# Side-chain swaps in a minibinder against a But2 domain protein

A tryptophan lies on a strand of the target, in a site that mixes hydrophobic and acidic side chains. The target is the ubiquitin 3 binding protein But2 C-terminal domain-containing protein from Pleosporales, and the binder is a 70-residue minibinder. Binding has not been measured; every structure and outcome here is a computational prediction.

Target sequence: MRTFFIASLAFGISTTAKDLVERRLPSLIVPLSKYQADVPQNTQKKVYIDHNIFTEVSFDVPSNNATECKLGFYINTEPTRGAPWTIWGEAPYLFDVLRLRPIMNKDADTWNRHPEIDGWAATVEVSKSGDVNIFGGRLPCVKGEAAQFLLTPGSERDFGLNWFELKDPLHGITYEMYA

Starting binder: DVNDDGLRAYISPYLLPEGNYVLARVLYEKDGEWKAAMFRFYFDNEEEKKKFEEYKEEIKKEAIELVKEL

The two are predicted to dock like this:
Amino acid sequence: MRTFFIASLAFGISTTAKDLVERRLPSLIVPLSKYQADVPQNTQKKVYIDHNIFTEVSFDVPSNNATECKLGFYINTEPTRGAPWTIWGEAPYLFDVLRLRPIMNKDADTWNRHPEIDGWAATVEVSKSGDVNIFGGRLPCVKGEAAQFLLTPGSERDFGLNWFELKDPLHGITYEMYA
Amino acid sequence: DVNDDGLRAYISPYLLPEGNYVLARVLYEKDGEWKAAMFRFYFDNEEEKKKFEEYKEEIKKEAIELVKEL
Repeated sequence: MRTFFIASLAFGISTTAKDLVERRLPSLIVPLSKYQADVPQNTQKKVYIDHNIFTEVSFDVPSNNATECKLGFYINTEPTRGAPWTIWGEAPYLFDVLRLRPIMNKDADTWNRHPEIDGWAATVEVSKSGDVNIFGGRLPCVKGEAAQFLLTPGSERDFGLNWFELKDPLHGITYEMYA
Repeated sequence: DVNDDGLRAYISPYLLPEGNYVLARVLYEKDGEWKAAMFRFYFDNEEEKKKFEEYKEEIKKEAIELVKEL
């Protein structure tokens, strides 16, 4: 048997696109502020990332038939429909998405006390024009559970970014499931 | 933040309160592709942990050397 080519489709497990079956926005957005390092901030509407403010995010992951999960990040630059977002300081603008043990507590988490980081999930690059690159971002599907992450600066440059999460038009970080 | 021939290491800017380690992420380019590697560096005791800023550059250099061995 000669194989194949199966035409690229057989090797295309990694080249065969799956269909999106679910996209979730964070259900919790919890800043951790060095300026108020022992004061819980609770869930907010805005993600902040700079060297003095990290943000925890939690996704409620449904049960479904997905076989592949990944993080998304979207910046809508349309002037009349975009959410406010800010990026400042010295390029390159990188943030890390670090996997948390899924024990976030919006009423208790602080800069000095938050769930343990147990892995790297992604690094995201954003430009001032809203161009996005994601390094990594493939995840096990944790169906029926919370998927929780800490968003931190991805470099030592003095920079920051912040955004609101919007579903329409899509803007911010997402948890995406494919089948 | 180290820019050694396309290698960029970042170390968490604070000690992780619930861990006895610091994370170093190296973003690097190999074969025309950007990749990331993540390393954990454990402190032996609280004295070393308190001296994180003094060890920071040494940890970054170690993380970069580890990536060069990949």

Each variant is built on and compared with the best design so far, called the reference.

## Salt bridges to the target's Asp96 and Glu156

R25E reverses the charge of the binder's Arg25, a third-strand residue that forms a salt bridge with the target's Asp96 and hydrogen bonds to Thr123 and the Gly154 backbone. With R25E in place, the binder is predicted to underperform the reference by a wide margin. It cannot be placed reliably on the target, probably because glutamate repels Asp96 and cannot donate those hydrogen bonds.

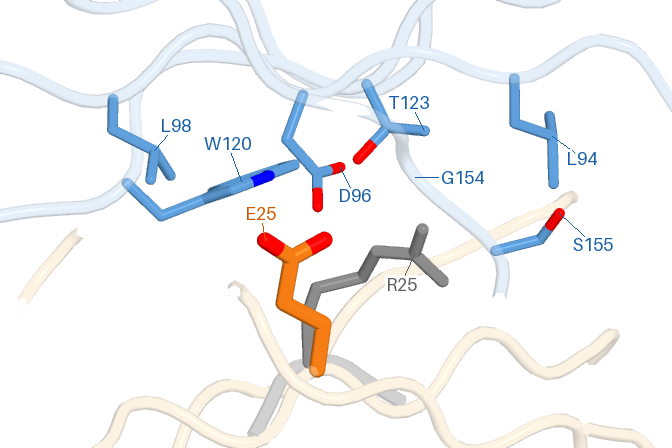
R25E overlaid on the earlier pose, with the old side chain gray, the new one orange and target residues, including Asp96, Thr123 and Gly154, blue. Here and below, any dashes link polar atoms that lie close in one sampled model; some don't hold up in repeat predictions, and the text doesn't count them.

K56A truncates Lys56 on the binder's helix, a salt-bridge partner of the target's Glu156. According to the structural model, the swap decreases binding. The binder's placement is again uncertain, suggesting that this charge pair helps hold it in position.

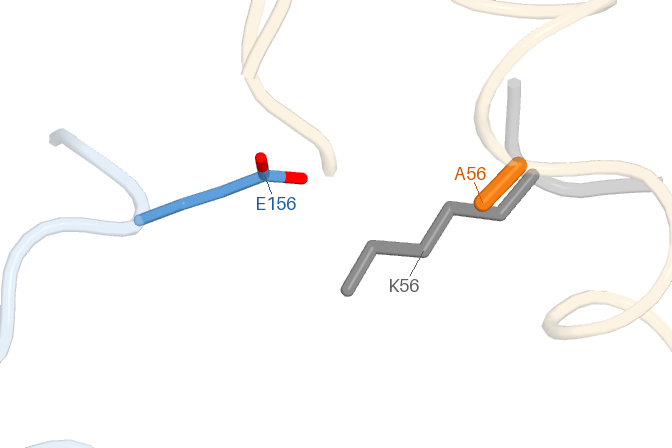
K56A overlaid on the earlier pose, beside the target's Glu156.

## The binder's third and fourth strands

Y21I replaces the binder's Tyr21, a third-strand residue with no persistent target contact. Relative to the reference, it lowers predicted affinity. Isoleucine makes no lasting contact either, but the binder shifts and its Tyr14 leaves the target's Phe54. The ring at position 21 may support the interface indirectly.

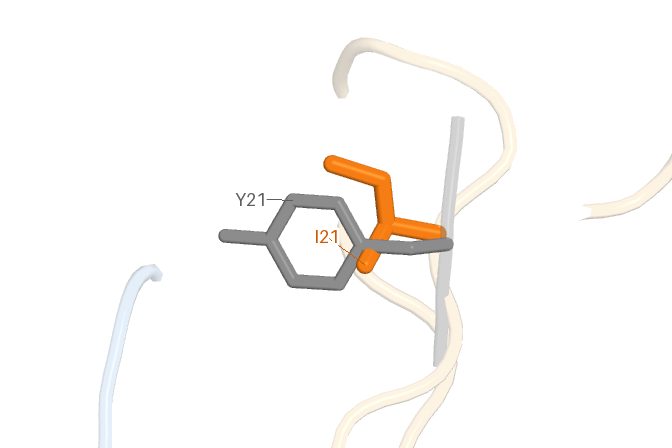
Y21I, with the old binder overlaid on the new pose and no target residue close enough to draw.

A36Q lengthens the binder's Ala36, which rests against the target's Trp120 from the fourth strand. With glutamine there, the modelled binder underperforms the reference. Gln36 only grazes the target's Ser8 and Thr123, although the binder's Tyr14 gains a hydrogen bond to His51. A long polar chain seems to fit poorly where a methyl group met the tryptophan.

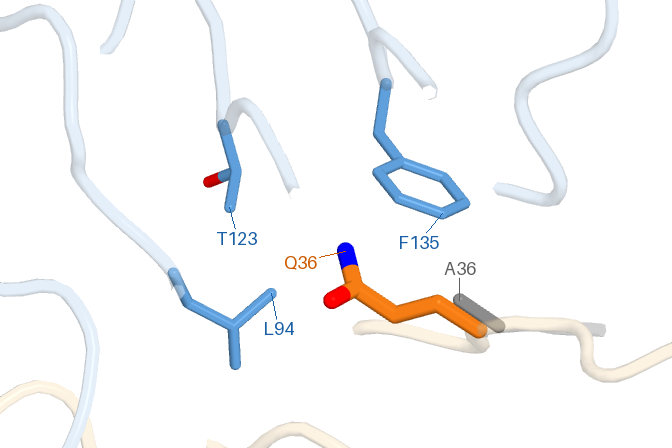
A36Q in the new pose, near the target's Leu94, Thr123 and Phe135.

V22A trims the binder's Val22, another third-strand residue without a stable target partner. The model indicates increased binding, and this variant becomes the reference. Ala22 also stays off the target, while the binder's Leu27 reaches Trp120 and its Asp1 loses a salt bridge to Arg157. These changes do not clearly explain the gain.

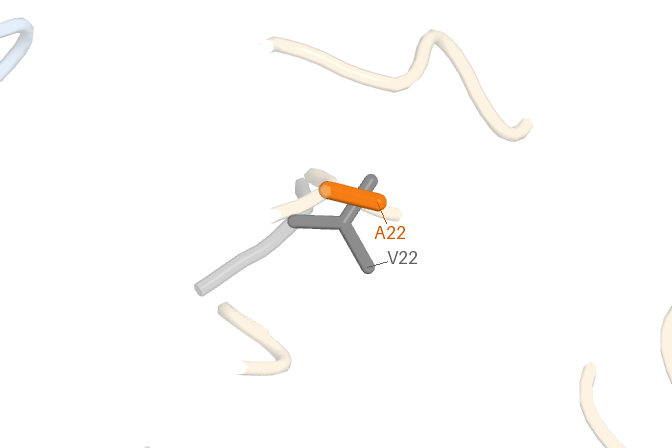
V22A, with no target residue near enough to show.

R40I replaces the binder's Arg40 on the fourth strand. The arginine pairs its backbone with the target's Phe4, touches Ile6, forms a salt bridge with Glu116 and hydrogen bonds to the Ile117 backbone. Against the reference, the swap raises computed affinity and is carried forward. Ile40 keeps only the backbone bond, but elsewhere the binder's Asp1 and Arg8 form salt bridges with Arg157 and Glu125, and its Tyr10 meets Pro92. Its Leu27 and Met38 lose contact with Trp120 and Gly119, respectively. A β-branched, hydrophobic residue plausibly suits strand pairing beside the target's Phe4 and Ile6.

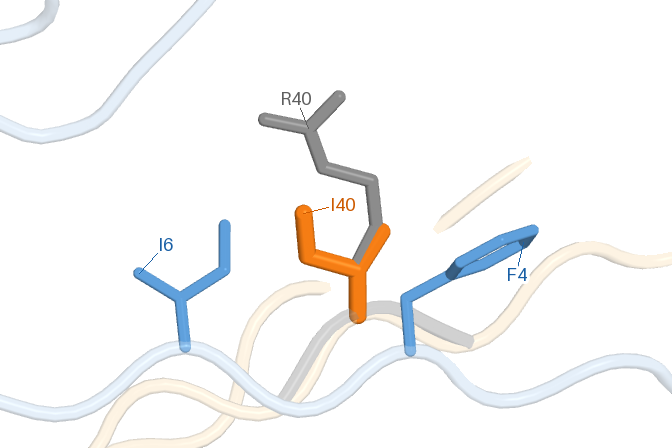
R40I in the new pose, beside the target's Phe4 and Ile6.

R25K/F52Y changes the binder's Arg25, which engages the target's Asp96, Thr123 and Gly154, and its helix residue Phe52, which touches Met1. With both swaps in place, the binder is predicted to outbind the reference, and both are kept. Lys25 retains the salt bridge, hydrogen bonds to Thr123 and the Gly154 backbone, and lies against Trp120; Tyr52 has no lasting target contact. The binder's Pro13 and Tyr14 gain contacts with Ser155 and His51, while its Ile11 loses a backbone bond to Glu156 and its Leu23 leaves Leu98. Lysine may fit this acidic spot more neatly, but neither swap can be credited alone.

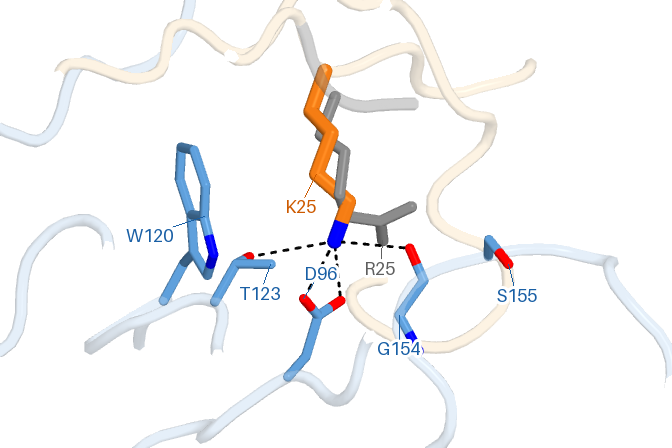
R25K among the target's Asp96, Trp120, Thr123 and Gly154.

Y42E alters the binder's Tyr42, which pairs its backbone with the target's Arg2 and leans on Phe4. In the model, the swap decreases binding. Glu42 keeps both contacts and adds a salt bridge to Arg2, and the binder's Ser12 gains hydrogen bonds. However, its Arg8 loses Glu125, and its Ile11 and Pro13 slip off Glu156 and Ser155. The new charge pair apparently does not repay the loss of the ring and these contacts.

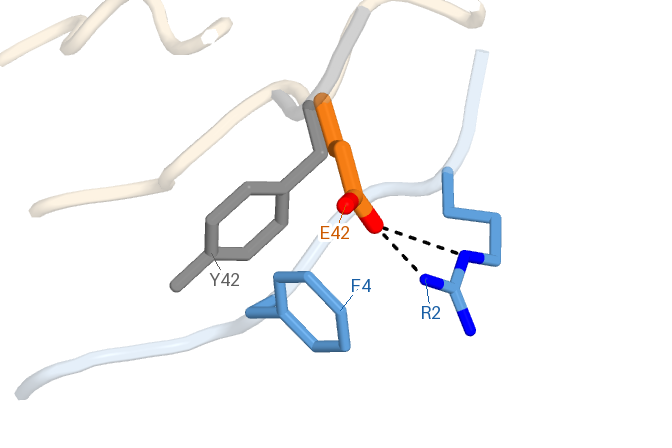
Y42E in the new pose, with the target's Arg2 and Phe4.

## The binder's loop and the paired strands

E18Q neutralizes Glu18, a binder loop residue with no consistent target contact. Taking the reference as the baseline, it sharply lowers predicted affinity. Gln18 also lacks a partner, but the binder's Tyr14 moves from the target's His51 and Pro153 to Ile117. The loop may rearrange, though the contacts do not explain so large a drop.

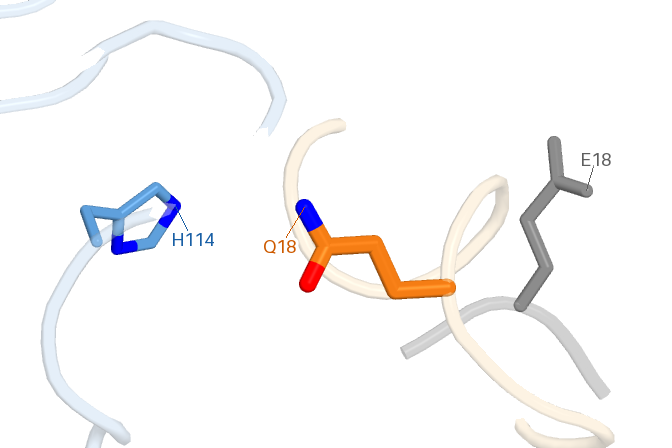
E18Q near the target's His114.

K35R exchanges the binder's Lys35, which touches the target's Ala10 from the fourth strand, for another cation. With K35R in place, the modelled binder appears to match the reference, and the swap is not kept. Arg35 still touches Ala10, so either long chain probably serves, although the binder's Trp34 loses its packing against Phe11.

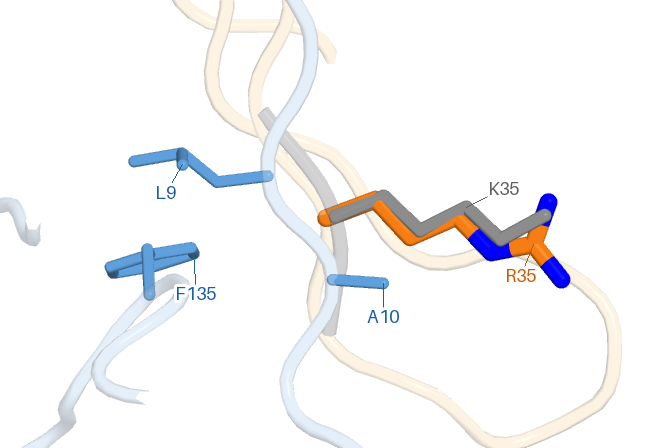
K35R with the target's Leu9, Ala10 and Phe135.

I40R restores arginine in place of the binder's Ile40, which now lies against the target's Phe4 and Ile6 and bonds to the Phe4 backbone. According to the model, binding decreases greatly. Arg40 holds no stable contact, and the binder's Trp34 and Ala36 lose their backbone bonds to Phe11 and Leu9. This supports the inference that isoleucine steadies the pairing between the chains.

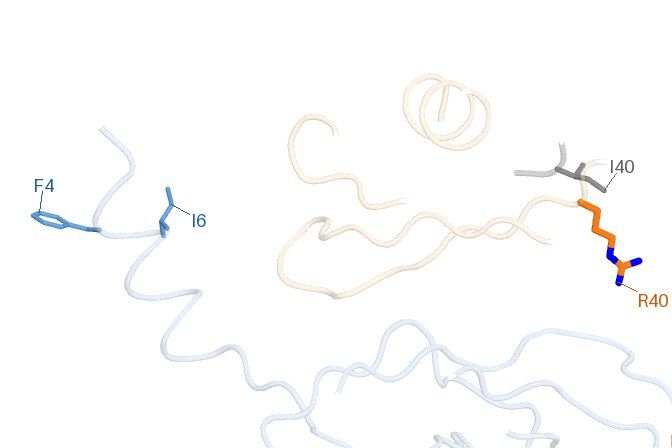
I40R beside the target's Phe4 and Ile6.

L23V/A36V shortens the binder's Leu23, which touches the target's Ile6, and enlarges its Ala36, which meets Trp120 and the Leu9 backbone. Compared with the reference, the pair lowers expected affinity. Val36 keeps alanine's contacts, whereas Val23 loses Ile6 and the binder's Ile40 no longer rests on Phe4. Looser hydrophobic packing is a likely cause, but the effects of the two swaps cannot be separated.

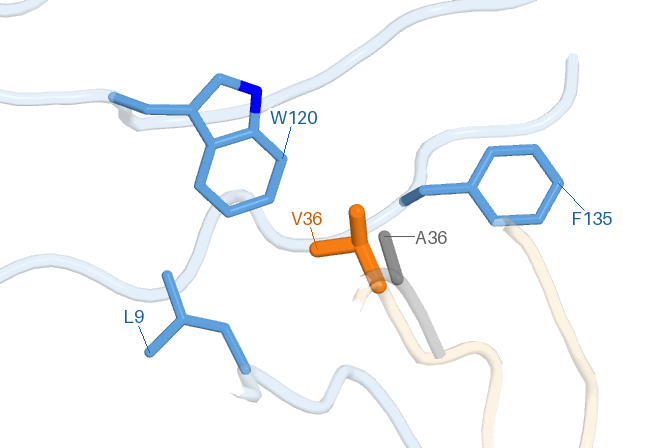
A36V with the target's Leu9, Trp120 and Phe135.

## The target's Leu94 patch and N-terminal strand

Y10I replaces the binder's Tyr10, which covers the target's Pro92, Leu94 and Ser155 from the second strand. With isoleucine there, the binder is predicted to fall far short of the reference. Ile10 keeps Leu94 and Ser155 but misses Pro92, and the binder's Leu27 loses Leu94. Spanning this patch probably takes the reach of a ring.

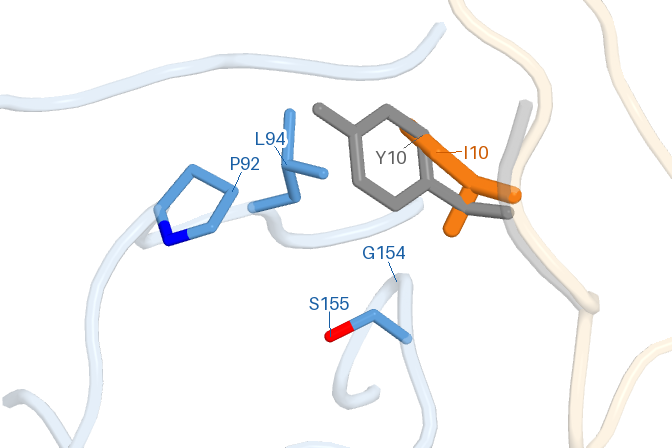
Y10I against the target's Pro92, Leu94 and Ser155.

E62D shortens Glu62 on the binder's helix, which just brushes the target's Thr3. The model shows decreased binding. Asp62 has no regular target contact, and the binder's Tyr14 and Trp34 lose packing against His51 and Phe11, while its Asp44 gains a bond to the Met1 backbone. Aspartate's lower helix propensity may matter more than the faint contact it gives up.

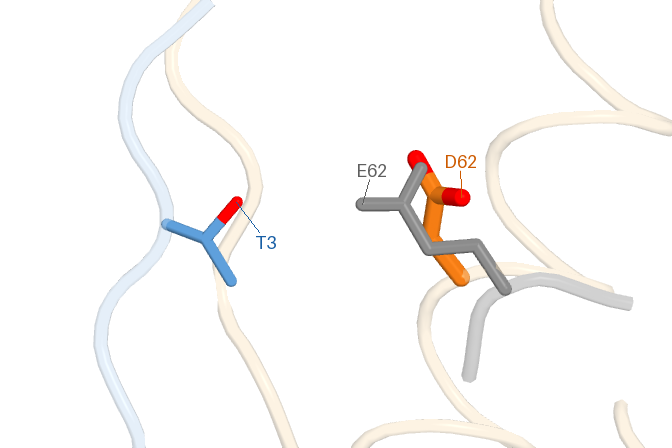
E62D near the target's Thr3.

A37E adds a charge at the binder's Ala37, a fourth-strand residue in marginal contact with the target's Phe5, Ala7, Ser8 and Trp120. It keeps predicted affinity at about the reference level and is not carried forward. Glu37 hydrogen bonds to Ser8, a gain perhaps offset by the cost of partly desolvating a carboxylate.

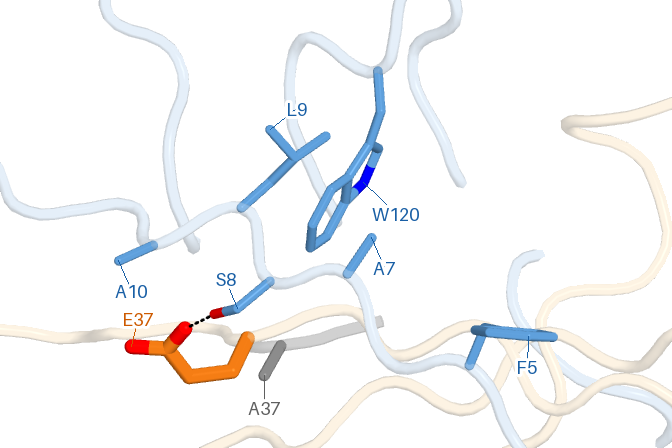
A37E among the target's Phe5, Ala7, Ser8 and Trp120.

A36Y puts a large ring at the binder's Ala36, which contacts the target's Trp120 and bonds to the Leu9 backbone. With A36Y in place, the binder is expected to underperform the reference badly. Tyr36 trades those partners for Pro92, Leu94, Glu125 and Phe135. The binder's Tyr10 and Leu27 lose Leu94, and its Arg8 loses Glu125, so the ring seems to take space that other binder residues already use.

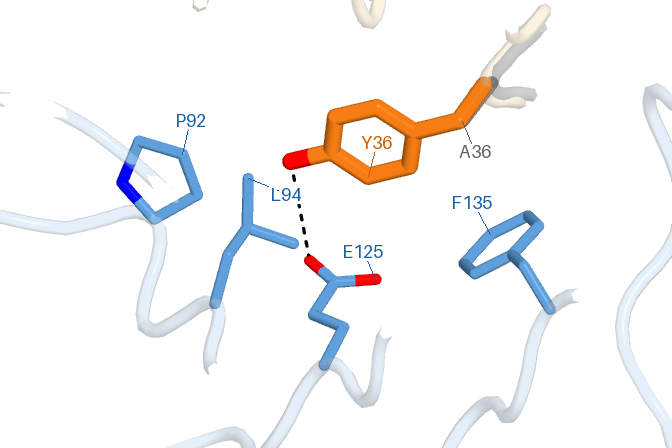
A36Y in the new pose, with the target's Pro92, Leu94, Glu125 and Phe135.

## The whole interface

The best design overall carries V22A/R25K/R40I/F52Y. It is predicted to bind far better than the starting binder, through a confidently modelled interface.

Final binder: DVNDDGLRAYISPYLLPEGNYALAKVLYEKDGEWKAAMFIFYFDNEEEKKKYEEYKEEIKKEAIELVKEL

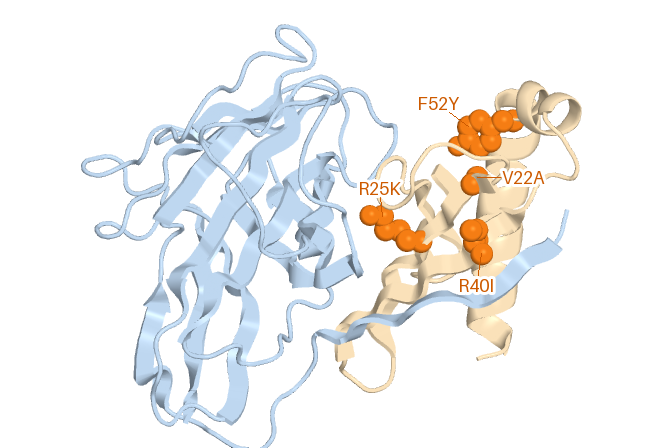
The final complex, with the target pale blue, the binder pale orange and side chains that differ from the start as orange spheres.

The predictions favor a binder whose fourth strand, from Trp34 to Tyr42, pairs with the target's N-terminal strand. Along it they prefer a small alanine at position 36 against the target's Trp120, isoleucine at 40 beside Phe4 and Ile6, and tyrosine over glutamate at 42. Binder positions 25 and 56 call for positive charges facing the target's Asp96 and Glu156. The binder's Tyr10 and Leu27 cover the Leu94 patch, while its Tyr14 sits against His51 and Phe54. Positions 35 and 37 tolerate the swaps tried.

The predictions disfavor an acid at binder position 25, bulk at 36, arginine at 40, and loss of the ring at 10 or the charge at 56. They also favor Glu18, Tyr21, Ala22 and Glu62 over the alternatives tried, so binder residues with little or no target contact should not be assumed free to change.